A nanobody against a Yersiniaceae transcriptional regulator

The surface that the nanobody covered ran across short helices and their connecting loops on a transcriptional regulator from Yersiniaceae, possibly just one domain of that protein. All the structures and binding effects described here came from computation rather than measurement.

The target sequence: MNTGNTISNRAKSRRIELGLTQAEVAELAGITQQSYQQLEAGKTKKPRNLLEISSALKCTAQWLMYGKAKLSA

The starting nanobody: QVQLVESGGGLVQAGGSLRLSCTASGYSGSFNLDAWYRQAPGKERELVAAIHSQGRTAYADSVKGRFTISRDNTKNTVSLQMDSLKPEDTAVYYCNAFSWRGGLIEGEDFWGQGTQVTVSS

A model of the two together, with the target as the first chain:
């Protein structure tokens, strides 16, 4: 288990890097702030709005869910 | 190459209005997220407003009710209508556009050069 590299940690780190609040990410993704907060708290393993959340965090859904899953060139 | 072309900045009296526009050139696709950020001297860059490709928006608390972000997908243009301007809105405003694409881990992030907005009291 990668405790330092989880979807919750990636989402939080990316949001802070972008200067966004949890409320702003949630509004852009079309979910409640509480639902987004649950993702960052590790309580949501497979979010239903993955594409919208990853777009709000300026990343791919694949990176958000799995981290360093790099495509072969 | 992709260039974000900003317009509409300037000097305005408190209580006045300005409309910023940003048009992408050299880009034939669409963006997933467009935003305006601003940076005042000695301060960190902060989000002002953002709009998702599906139309959802977010605003900084300091501008809610006064600023409106909008997007024209046919012209690939994002605009920021700024009403009821205050001296604390004085900053350089930056257009930002993000696109994720197949084969990219984090997508592509584009920035304009910035346009000065100065609100006098």
């Amino acid at each position: 288990m990668n405790t330092g590299n989880t979807i919750s940690n990636r989402a939080k780190s990316r949001r802070i890097e972008l200067g966004l609040t949890q409320a702003e990410v949630a509004e852009l993704a079309g979910i409640t702030q509480q639902s987004y907060q649950q993702l960052e708290a590790g309580k949501t393993k497979k979010p239903r709005n993955l594409l919208e959340i990853s777009s709000a965090l300026k990343c791919t859904a694949q990176w958000l869910m799995y981290g360093k899953a790099k495509l072969s060139a | 190459q992709v260039q974000l072309v900003e317009s509409g900045g300037g000097l305005v009296q408190a209580g006045g209005s300005l409309r910023l526009s940003c048009t992408a050139s050299g880009y034939s696709g669409s963006f997933n997220l467009d935003a305006w950020y601003r940076q005042a001297p000695g301060k960190e860059r902060e989000l002002v407003a953002a709009i998702h490709s599906q139309g959802r928006t977010a605003y900084a608390d300091s501008v809610k009710g006064r600023f409106t972000i909008s997007r024209d997908n046919t012209k690939n243009t994002v605009s920021l209508q700024m009403d009821s301007l205050k001296p604390e809105d004085t900053a350089v405003y930056y257009c930002n556009a993000f696109s994720w694409r197949g084969g990219l881990i984090e997508g592509e992030d584009f920035w304009g050069q910035g346009t000065q907005v100065t609100v006098s009291s």

Residues are numbered sequentially along each chain, without an antibody numbering scheme. At one end of the site, a target helix presented Glu24, Glu27 and Leu28, mainly to the binder's CDR2. Beside it lay the target's Ser55 and a loop carrying Lys58 and Thr60, met largely by CDR3. Each trial changed the best design so far, which we will call the template.

1. We begin with p.Thr57Ala + p.Trp100Leu + p.Leu104Gly + p.Ile105Leu, which gave a tighter predicted binder than the starting design. In CDR3, Leu105 kept isoleucine's hydrogen bond to the target's Thr60, added one between the two backbones, and packed against Gln62, Trp63 and Lys68 instead of Trp63 and Lys70. Leu100 rested on Thr60 as tryptophan had, while positions 57 and 104 stayed marginal. Leucine's different branching may have seated the loop better, but no single change could be credited. All four entered the template.

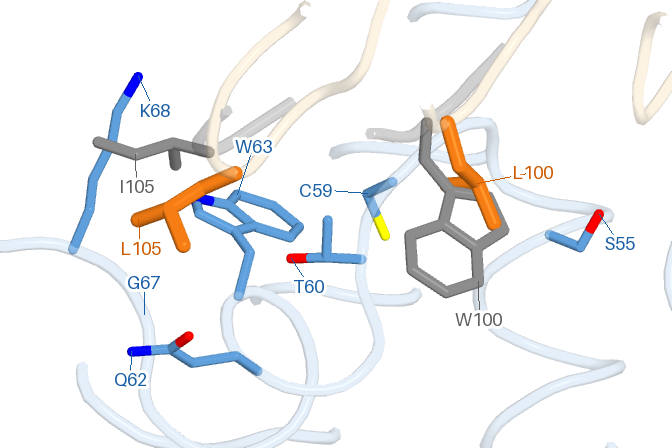
The p.Ile105Leu and p.Trp100Leu changes near the target's Thr60, Gln62, Trp63 and Lys68, with old side chains gray, new ones orange and target residues blue. These views use one predicted model apiece and draw its polar contacts as dashes; the text counts only contacts that most of the models share.

2. Predicted affinity for p.Ala57Tyr + p.Phe98Tyr stayed about the same. In CDR3, Phe98 had lain against the target's Lys58 and Cys59; tyrosine still lay against Lys58 and hydrogen-bonded to the backbone of both. Those bonds may only have repaid the cost of taking a hydroxyl out of water. Position 57, in CDR2, merely grazed the target either way. The template was unchanged.

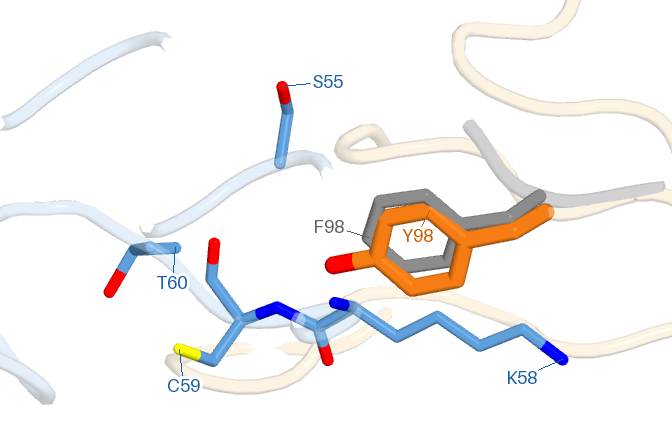
The p.Phe98Tyr change beside the target's Ser55, Lys58, Cys59 and Thr60.

3. Against the target, p.Ala58Arg + p.Leu105Gln + p.Glu106Ile was predicted to perform worse than the template. In CDR2, Arg58 reached the target's Glu27 and Gly30 and kept Leu28, but left Glu24. Gln105 gave up leucine's packing on Gln62 and Lys68. Ile106 touched Arg14 and Trp63 but could not keep glutamate's salt bridge to Lys68. The binder's Leu33 also came away from Leu28 and Lys58. The losses apparently outweighed the gains, and the changes were dropped.

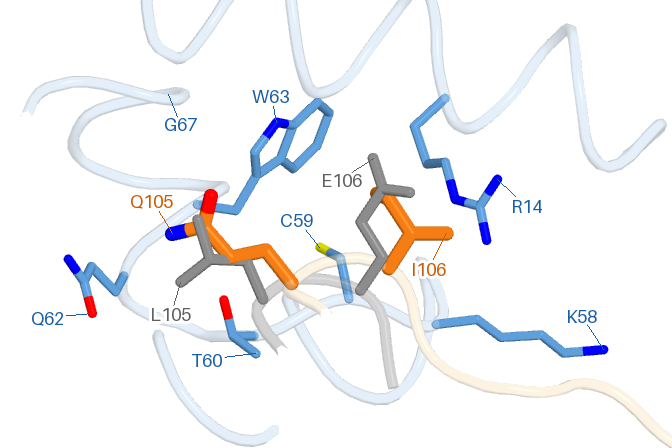
The p.Leu105Gln and p.Glu106Ile changes near the target's Arg14, Thr60, Gln62 and Trp63.

4. With p.Leu33Asp + p.Asp109Lys present, the binder's predicted hold loosened greatly, and no reliable pose emerged. In the template, Leu33 of CDR1 had packed against the target's Leu28 and Lys58, and Asp109 of CDR3 had formed a salt bridge with that lysine. One change put a charge into a hydrophobic contact, and the other set a positive charge opposite another. Either could plausibly have done the damage, and neither was kept.

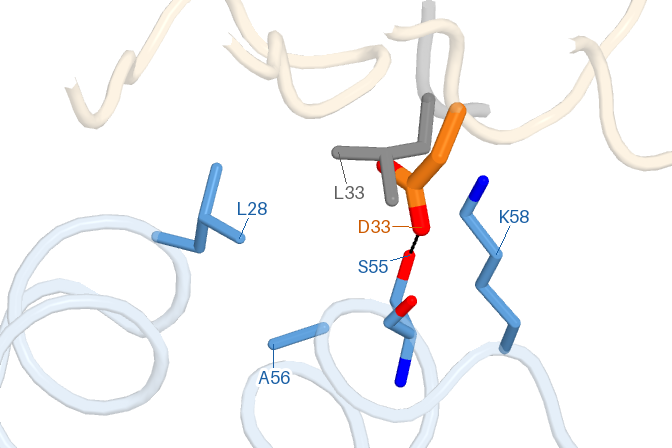
The p.Leu33Asp change with the target's Leu28, Ser55, Ala56 and Lys58.

5. Computationally, the binder carrying p.Ser28Thr + p.Asp34Met bound favorably compared with the template. Neither CDR1 position touched the target steadily, before or after, yet the interface shifted. The binder's Asn32 gained a hydrogen bond to the target's Ser55, Phe98 packed on that serine, and Gly104 made a backbone bond with Ala61. Meanwhile, Leu100 left Thr60, Leu105 lost its backbone-to-backbone bond there, and framework Tyr37 lost its bond to Leu18. An indirect effect on loop shape seemed likely. Both changes joined the template.

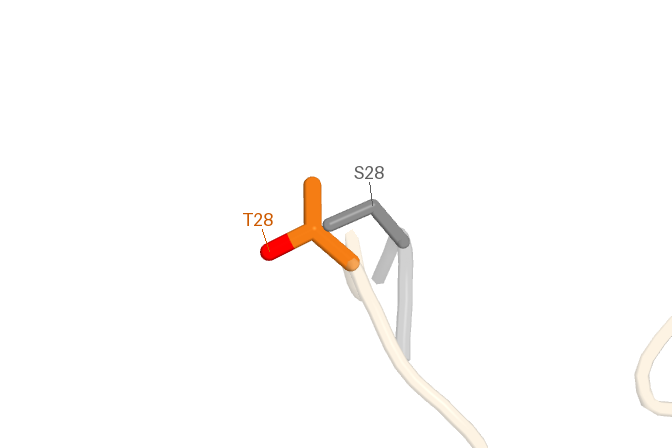
The p.Ser28Thr change, with the old binder laid onto the new pose and no target residue near enough to draw.

6. When p.Ala58Val was made, the binder was predicted to bind better. Alanine at this CDR2 position had touched the target's Glu24 and Leu28; valine kept both and added Glu27. Its two extra methyl groups probably filled spare room against the helix, a snugger fit than the long, charged arginine of trial 3. The binder's Asn32 traded its hydrogen bond to Ser55 for simple packing. Here one change owned the improvement, and it was carried forward.

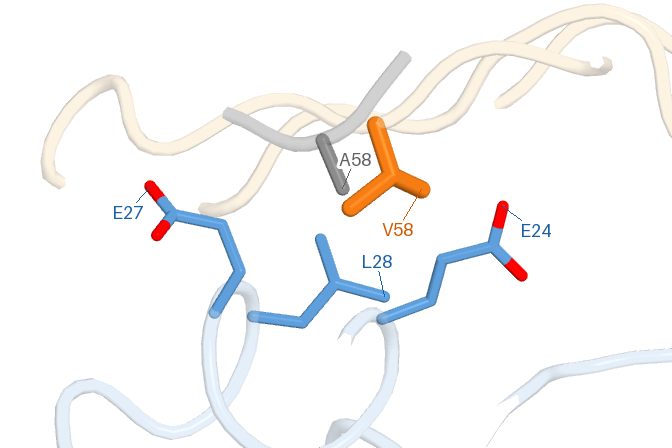
The p.Ala58Val change facing the target's Glu24, Glu27 and Leu28.

7. Next came p.Arg101Ile, and the result was a far looser predicted binder than the template. Neither residue at this CDR3 position contacted the target steadily, so direct contacts offered no explanation. Elsewhere, the binder's Asn32 and Phe98 left the target's Ser55, Leu100 moved from Ser54 to Thr60, and Leu105 regained hydrogen bonds to Thr60. Arginine may have supported the loop's shape or favored its exposure to water. It stayed in the template.

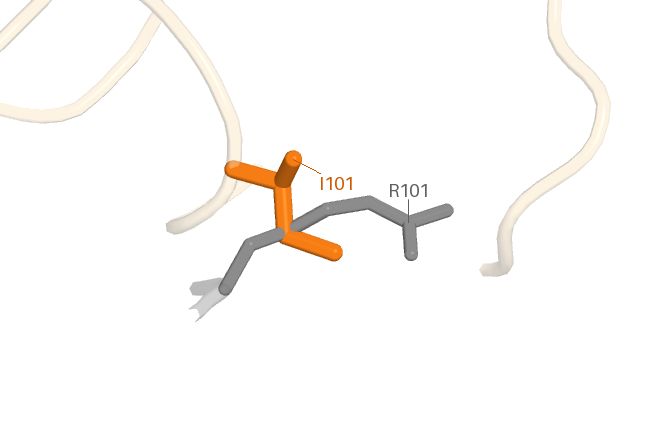
The p.Arg101Ile change, with no target residue close enough to appear.

8. Predicted affinity for p.His52Thr went down. Histidine in CDR2 had only brushed the target's Leu28 and Ser55, whereas threonine packed on Leu28. However, the binder's Asn32 and Phe98 again left Ser55, and Leu100 and Leu105 again engaged Thr60. The resemblance to trial 7 suggested that a local gain had come with a less favorable seating of the whole binder. The template stood.

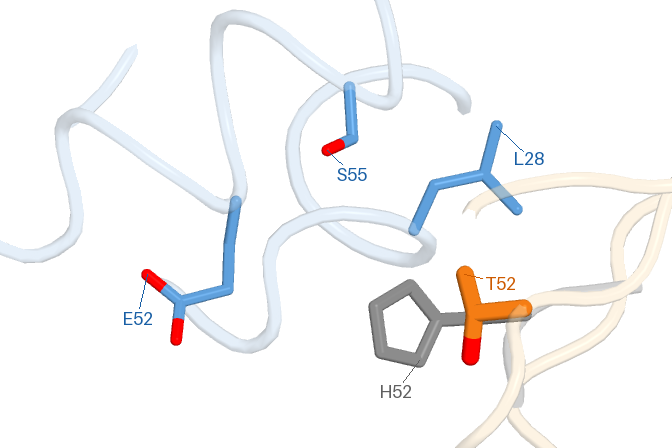
The p.His52Thr change near the target's Leu28, Glu52 and Ser55.

9. The p.Ala50Trp + p.Phe98Asn variant performed far worse than the template in the predictions and yielded no trustworthy pose. Ala50 of CDR2 had sat directly against the target's Leu28, where tryptophan probably lacked room. Phe98 had spanned Ser55, Lys58, Cys59 and Leu71, a patch that a small polar asparagine would struggle to cover. The two effects could not be separated, and both changes were discarded.

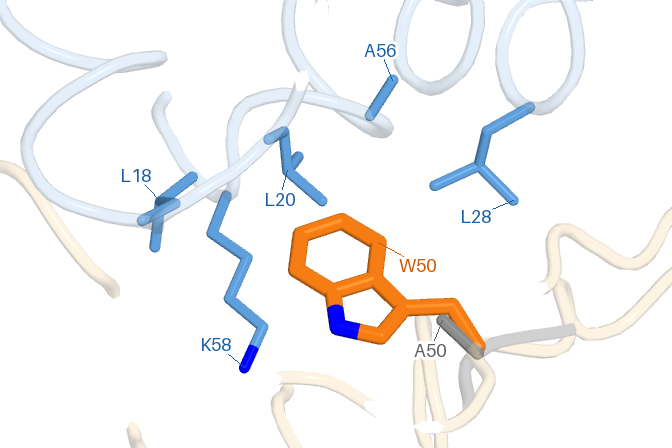
The p.Ala50Trp change among the target's Leu18, Leu20, Leu28, Ala56 and Lys58.

10. With p.His52Thr + p.Ser99Val + p.Gly107Ala in place, the modelled hold on the target tightened. Thr52 again packed on the target's Leu28, but this time the binder's Phe98 stayed on Ser55, and Asn32 hydrogen-bonded to it. In CDR3, Gly107 had made a backbone bond with Ser72; alanine packed on Ser72 and bonded to the backbone of Ala73 instead. Position 99 made no steady contact in either form. Since threonine alone had hurt, the gain presumably depended on one or both of its companions. All three entered the template.

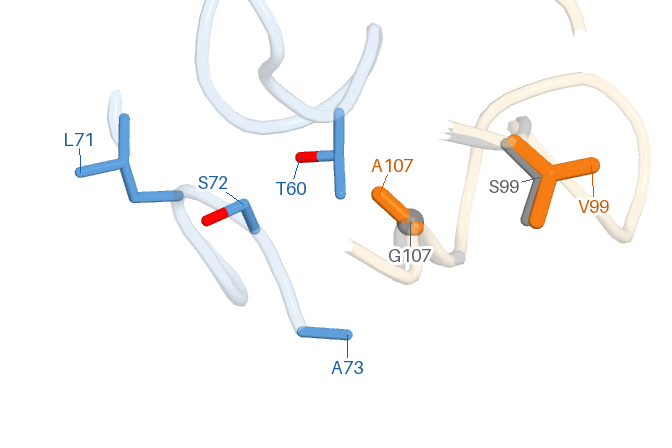
The p.Gly107Ala and p.Ser99Val changes, with the target's Thr60, Leu71, Ser72 and Ala73.

11. In the computation, the binder carrying p.Gln54Ser bound comparably to the template. This CDR2 position had no lasting target contact with either polar side chain, which probably explained the indifference. The binder's Ala107 lost its packing on the target's Ser72 at no evident cost. The template kept glutamine.

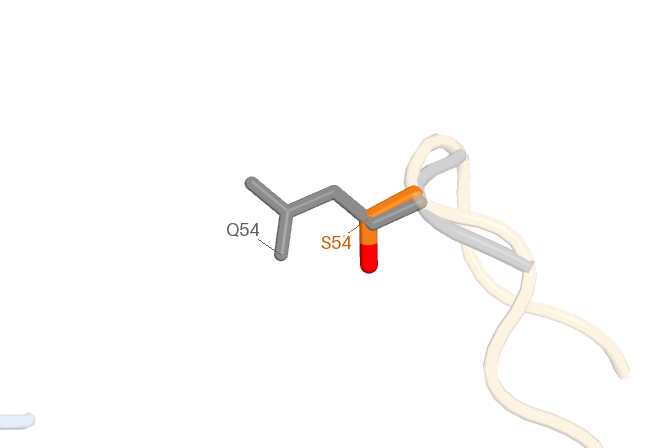
The p.Gln54Ser change, with no target residue within drawing range.

12. With p.Ser53Asp made, the binder was expected to bind about equally well. This CDR2 position also stayed clear of the target, so the new charge presumably remained in water. The binder's Arg56 gained packing on the target's Glu27, while Asn32 lost its bond to Ser55 and Ala107 its packing on Ser72. The change was not adopted.

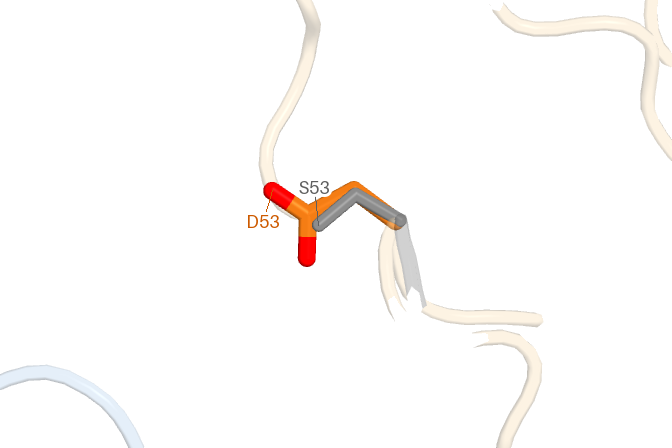
The p.Ser53Asp change, with no target residue nearby to show.

13. We then came to p.Phe98Val + p.Gly103Ile, a far looser predicted binder than the template, with no dependable pose. Valine was hydrophobic but probably too short to replace a ring lying across the target's Ser55, Lys58 and Cys59. Gly103 had only skimmed the target's Leu51, though a branched residue there could have strained CDR3. Neither change was retained.

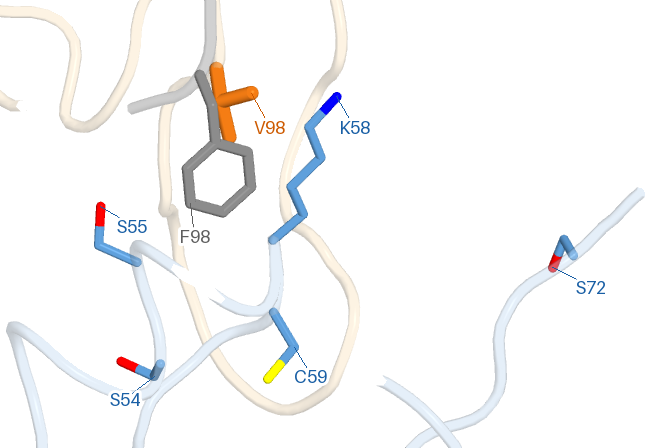
The p.Phe98Val change opposite the target's Ser54, Ser55, Lys58, Cys59 and Ser72.

14. Predicted affinity for p.Asn32Lys + p.Thr52Leu + p.Leu105Asn fell sharply. Lys32 lost asparagine's hydrogen bond to the target's Ser55, and Asn105 made only glancing contacts where leucine had packed on Gln62. Leu52 touched Leu28, as threonine had. The binder's Phe98 also left Ser55, and Leu100 slid from Leu51 and Ser55 to Thr60. Once again, withdrawal from the Ser55 helix accompanied a loss, though no one change could be blamed. The template remained.

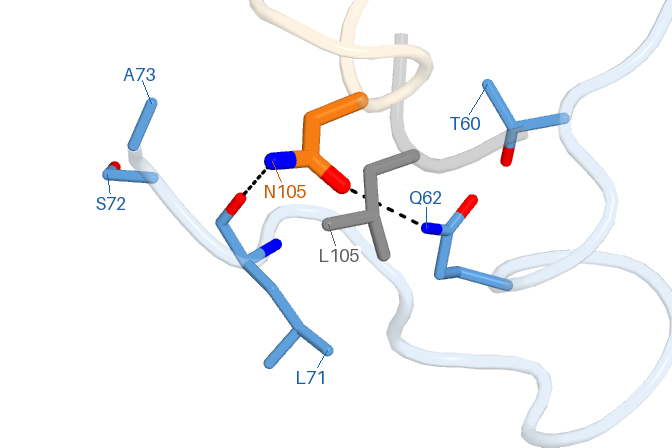
The p.Leu105Asn change near the target's Thr60, Gln62, Leu71, Ser72 and Ala73.

15. Against the target, p.Asn32Gly + p.Ala50Phe + p.Val58Leu + p.Gly104Leu was predicted to perform far worse than the template, and its pose could not be settled. Gly32 had no side chain to offer the target's Ser55. Phe50 and Leu58 both added bulk where smaller residues already met Leu28, while Leu104 replaced a flexible glycine whose backbone had bonded to Ala61. Crowding was a plausible cause, but an unproven one. All four were dropped.

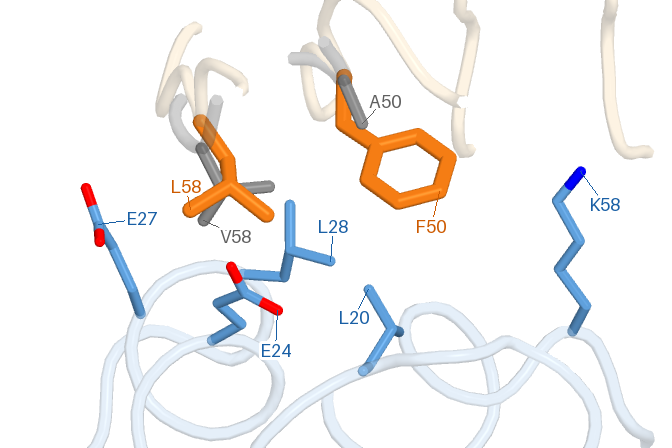
The p.Val58Leu and p.Ala50Phe changes by the target's Leu20, Glu24, Glu27, Leu28 and Lys58.

16. With p.Ser30Ile + p.Gln54Ser present, the predicted grip held about steady. Neither position 30 in CDR1 nor position 54 in CDR2 engaged the target consistently, before or after, and the other contacts were undisturbed. The added hydrophobic side chain apparently found nothing on the target to cover. The template stayed as it was.

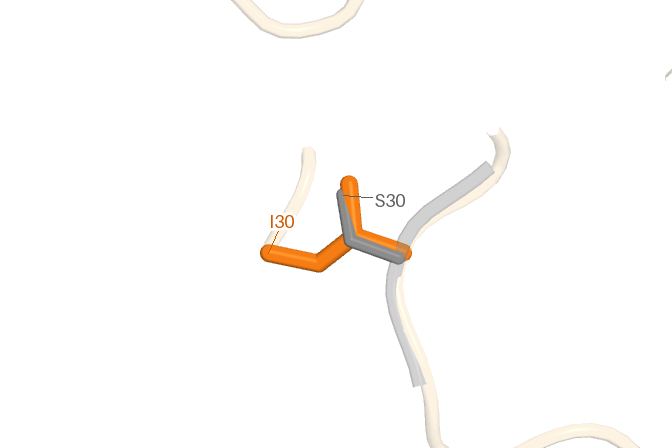
The p.Ser30Ile change, with no target residue close enough to draw.

17. Computationally, p.Arg56Lys + p.Tyr59Phe + p.Phe98Trp + p.Leu100Phe bound very unfavorably compared with the template. Arg56 of CDR2 had hydrogen-bonded to the backbone of the target's Glu27 and Leu28; lysine, lacking the broad guanidinium group, only packed on Glu27 and Gly30. Trp98 kept Lys58 and Cys59 but lost Ser55, while Phe100 added Ser54 to leucine's contacts. Position 59 remained marginal. The binder's Asn32 also lost Ser55, and Leu33 lost Leu28. The larger rings may have displaced their neighbors. Nothing was carried forward.

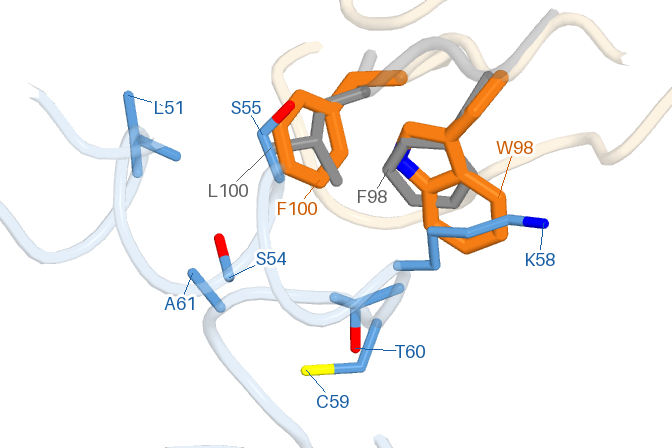
The p.Leu100Phe and p.Phe98Trp changes against the target's Leu51, Ser54, Ser55, Lys58 and Cys59.

18. When p.Tyr59Phe + p.Phe98Val was made, the binder was predicted to bind far worse, with no credible pose. Tyr59 had only grazed the target's Glu24, whereas Phe98 had covered Ser55, Lys58 and Cys59. Together with trial 13, this pointed toward loss of the ring at 98, although a role for the hydroxyl of Tyr59 could not be excluded. The template was kept.

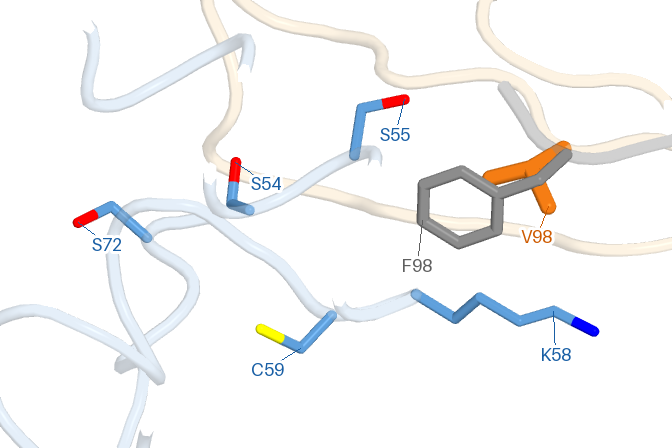
The p.Phe98Val change with the target's Ser54, Ser55, Lys58, Cys59 and Ser72.

19. Evaluated on its own, p.Ser30Ile gave about as tight a predicted binder as the template. As in trial 16, this CDR1 position formed no steady target contact. The binder's Ala107 again lost its packing on the target's Ser72 without apparent penalty, suggesting that this contact contributed little. Serine was retained.

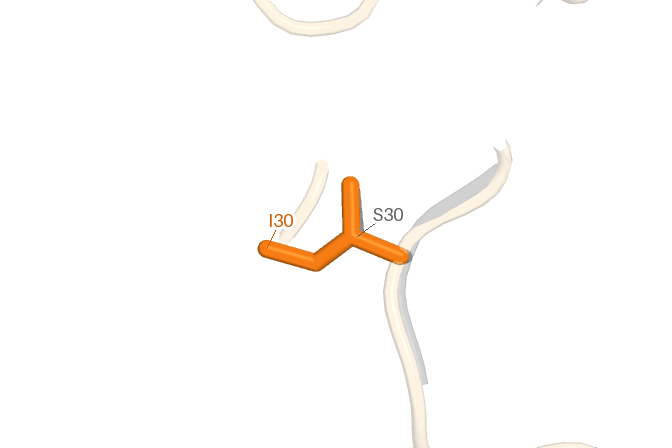
The p.Ser30Ile change, with no target residue in range of the view.

The best design overall was the template from trial 10, which had a confidently modelled interface and was predicted to bind far better than the start. It carried p.Ser28Thr + p.Asp34Met + p.His52Thr + p.Thr57Ala + p.Ala58Val + p.Ser99Val + p.Trp100Leu + p.Leu104Gly + p.Ile105Leu + p.Gly107Ala.

Its sequence: QVQLVESGGGLVQAGGSLRLSCTASGYTGSFNLMAWYRQAPGKERELVAAITSQGRAVYADSVKGRFTISRDNTKNTVSLQMDSLKPEDTAVYYCNAFVLRGGGLEAEDFWGQGTQVTVSS

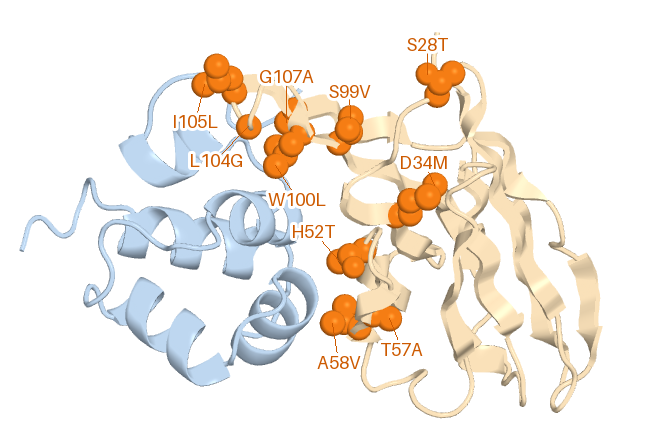
The whole final complex, with the target pale blue, the binder pale orange and side chains that differ from the start as orange spheres.

So what did this target want? Around its Leu28, the predictions favored compact, closely fitting binder side chains: Leu33, Ala50 and Val58, the last being the only change to help on its own. Thr52 was favored only alongside Val99 and Ala107, and Arg56 supplied hydrogen bonds to the backbone at the helix end. The target's Lys58 was met by the negative charge of Asp109, hydrogen bonds from Tyr37 and Asn96, and the ring of Phe98, where tyrosine also seemed tolerated.

On the other side, the favored designs kept the binder's Asn32, Phe98 and Leu100 against the target's Ser55 helix. They placed Gly104 for a backbone bond to Ala61, a hydrophobic Leu105 on Gln62, and Ala107 by the target's C-terminus. Binder positions 30, 53 and 54 offered little to gain with the residues tried.

The predictions argued against large rings at binder position 50, small residues or tryptophan at 98, polar residues at 105, a charge at 33 and charge reversal at 109, though all of these were tried only in combination. The clearest single warning was against replacing Arg101 with isoleucine: a residue with no steady target contact could still matter greatly to predicted binding.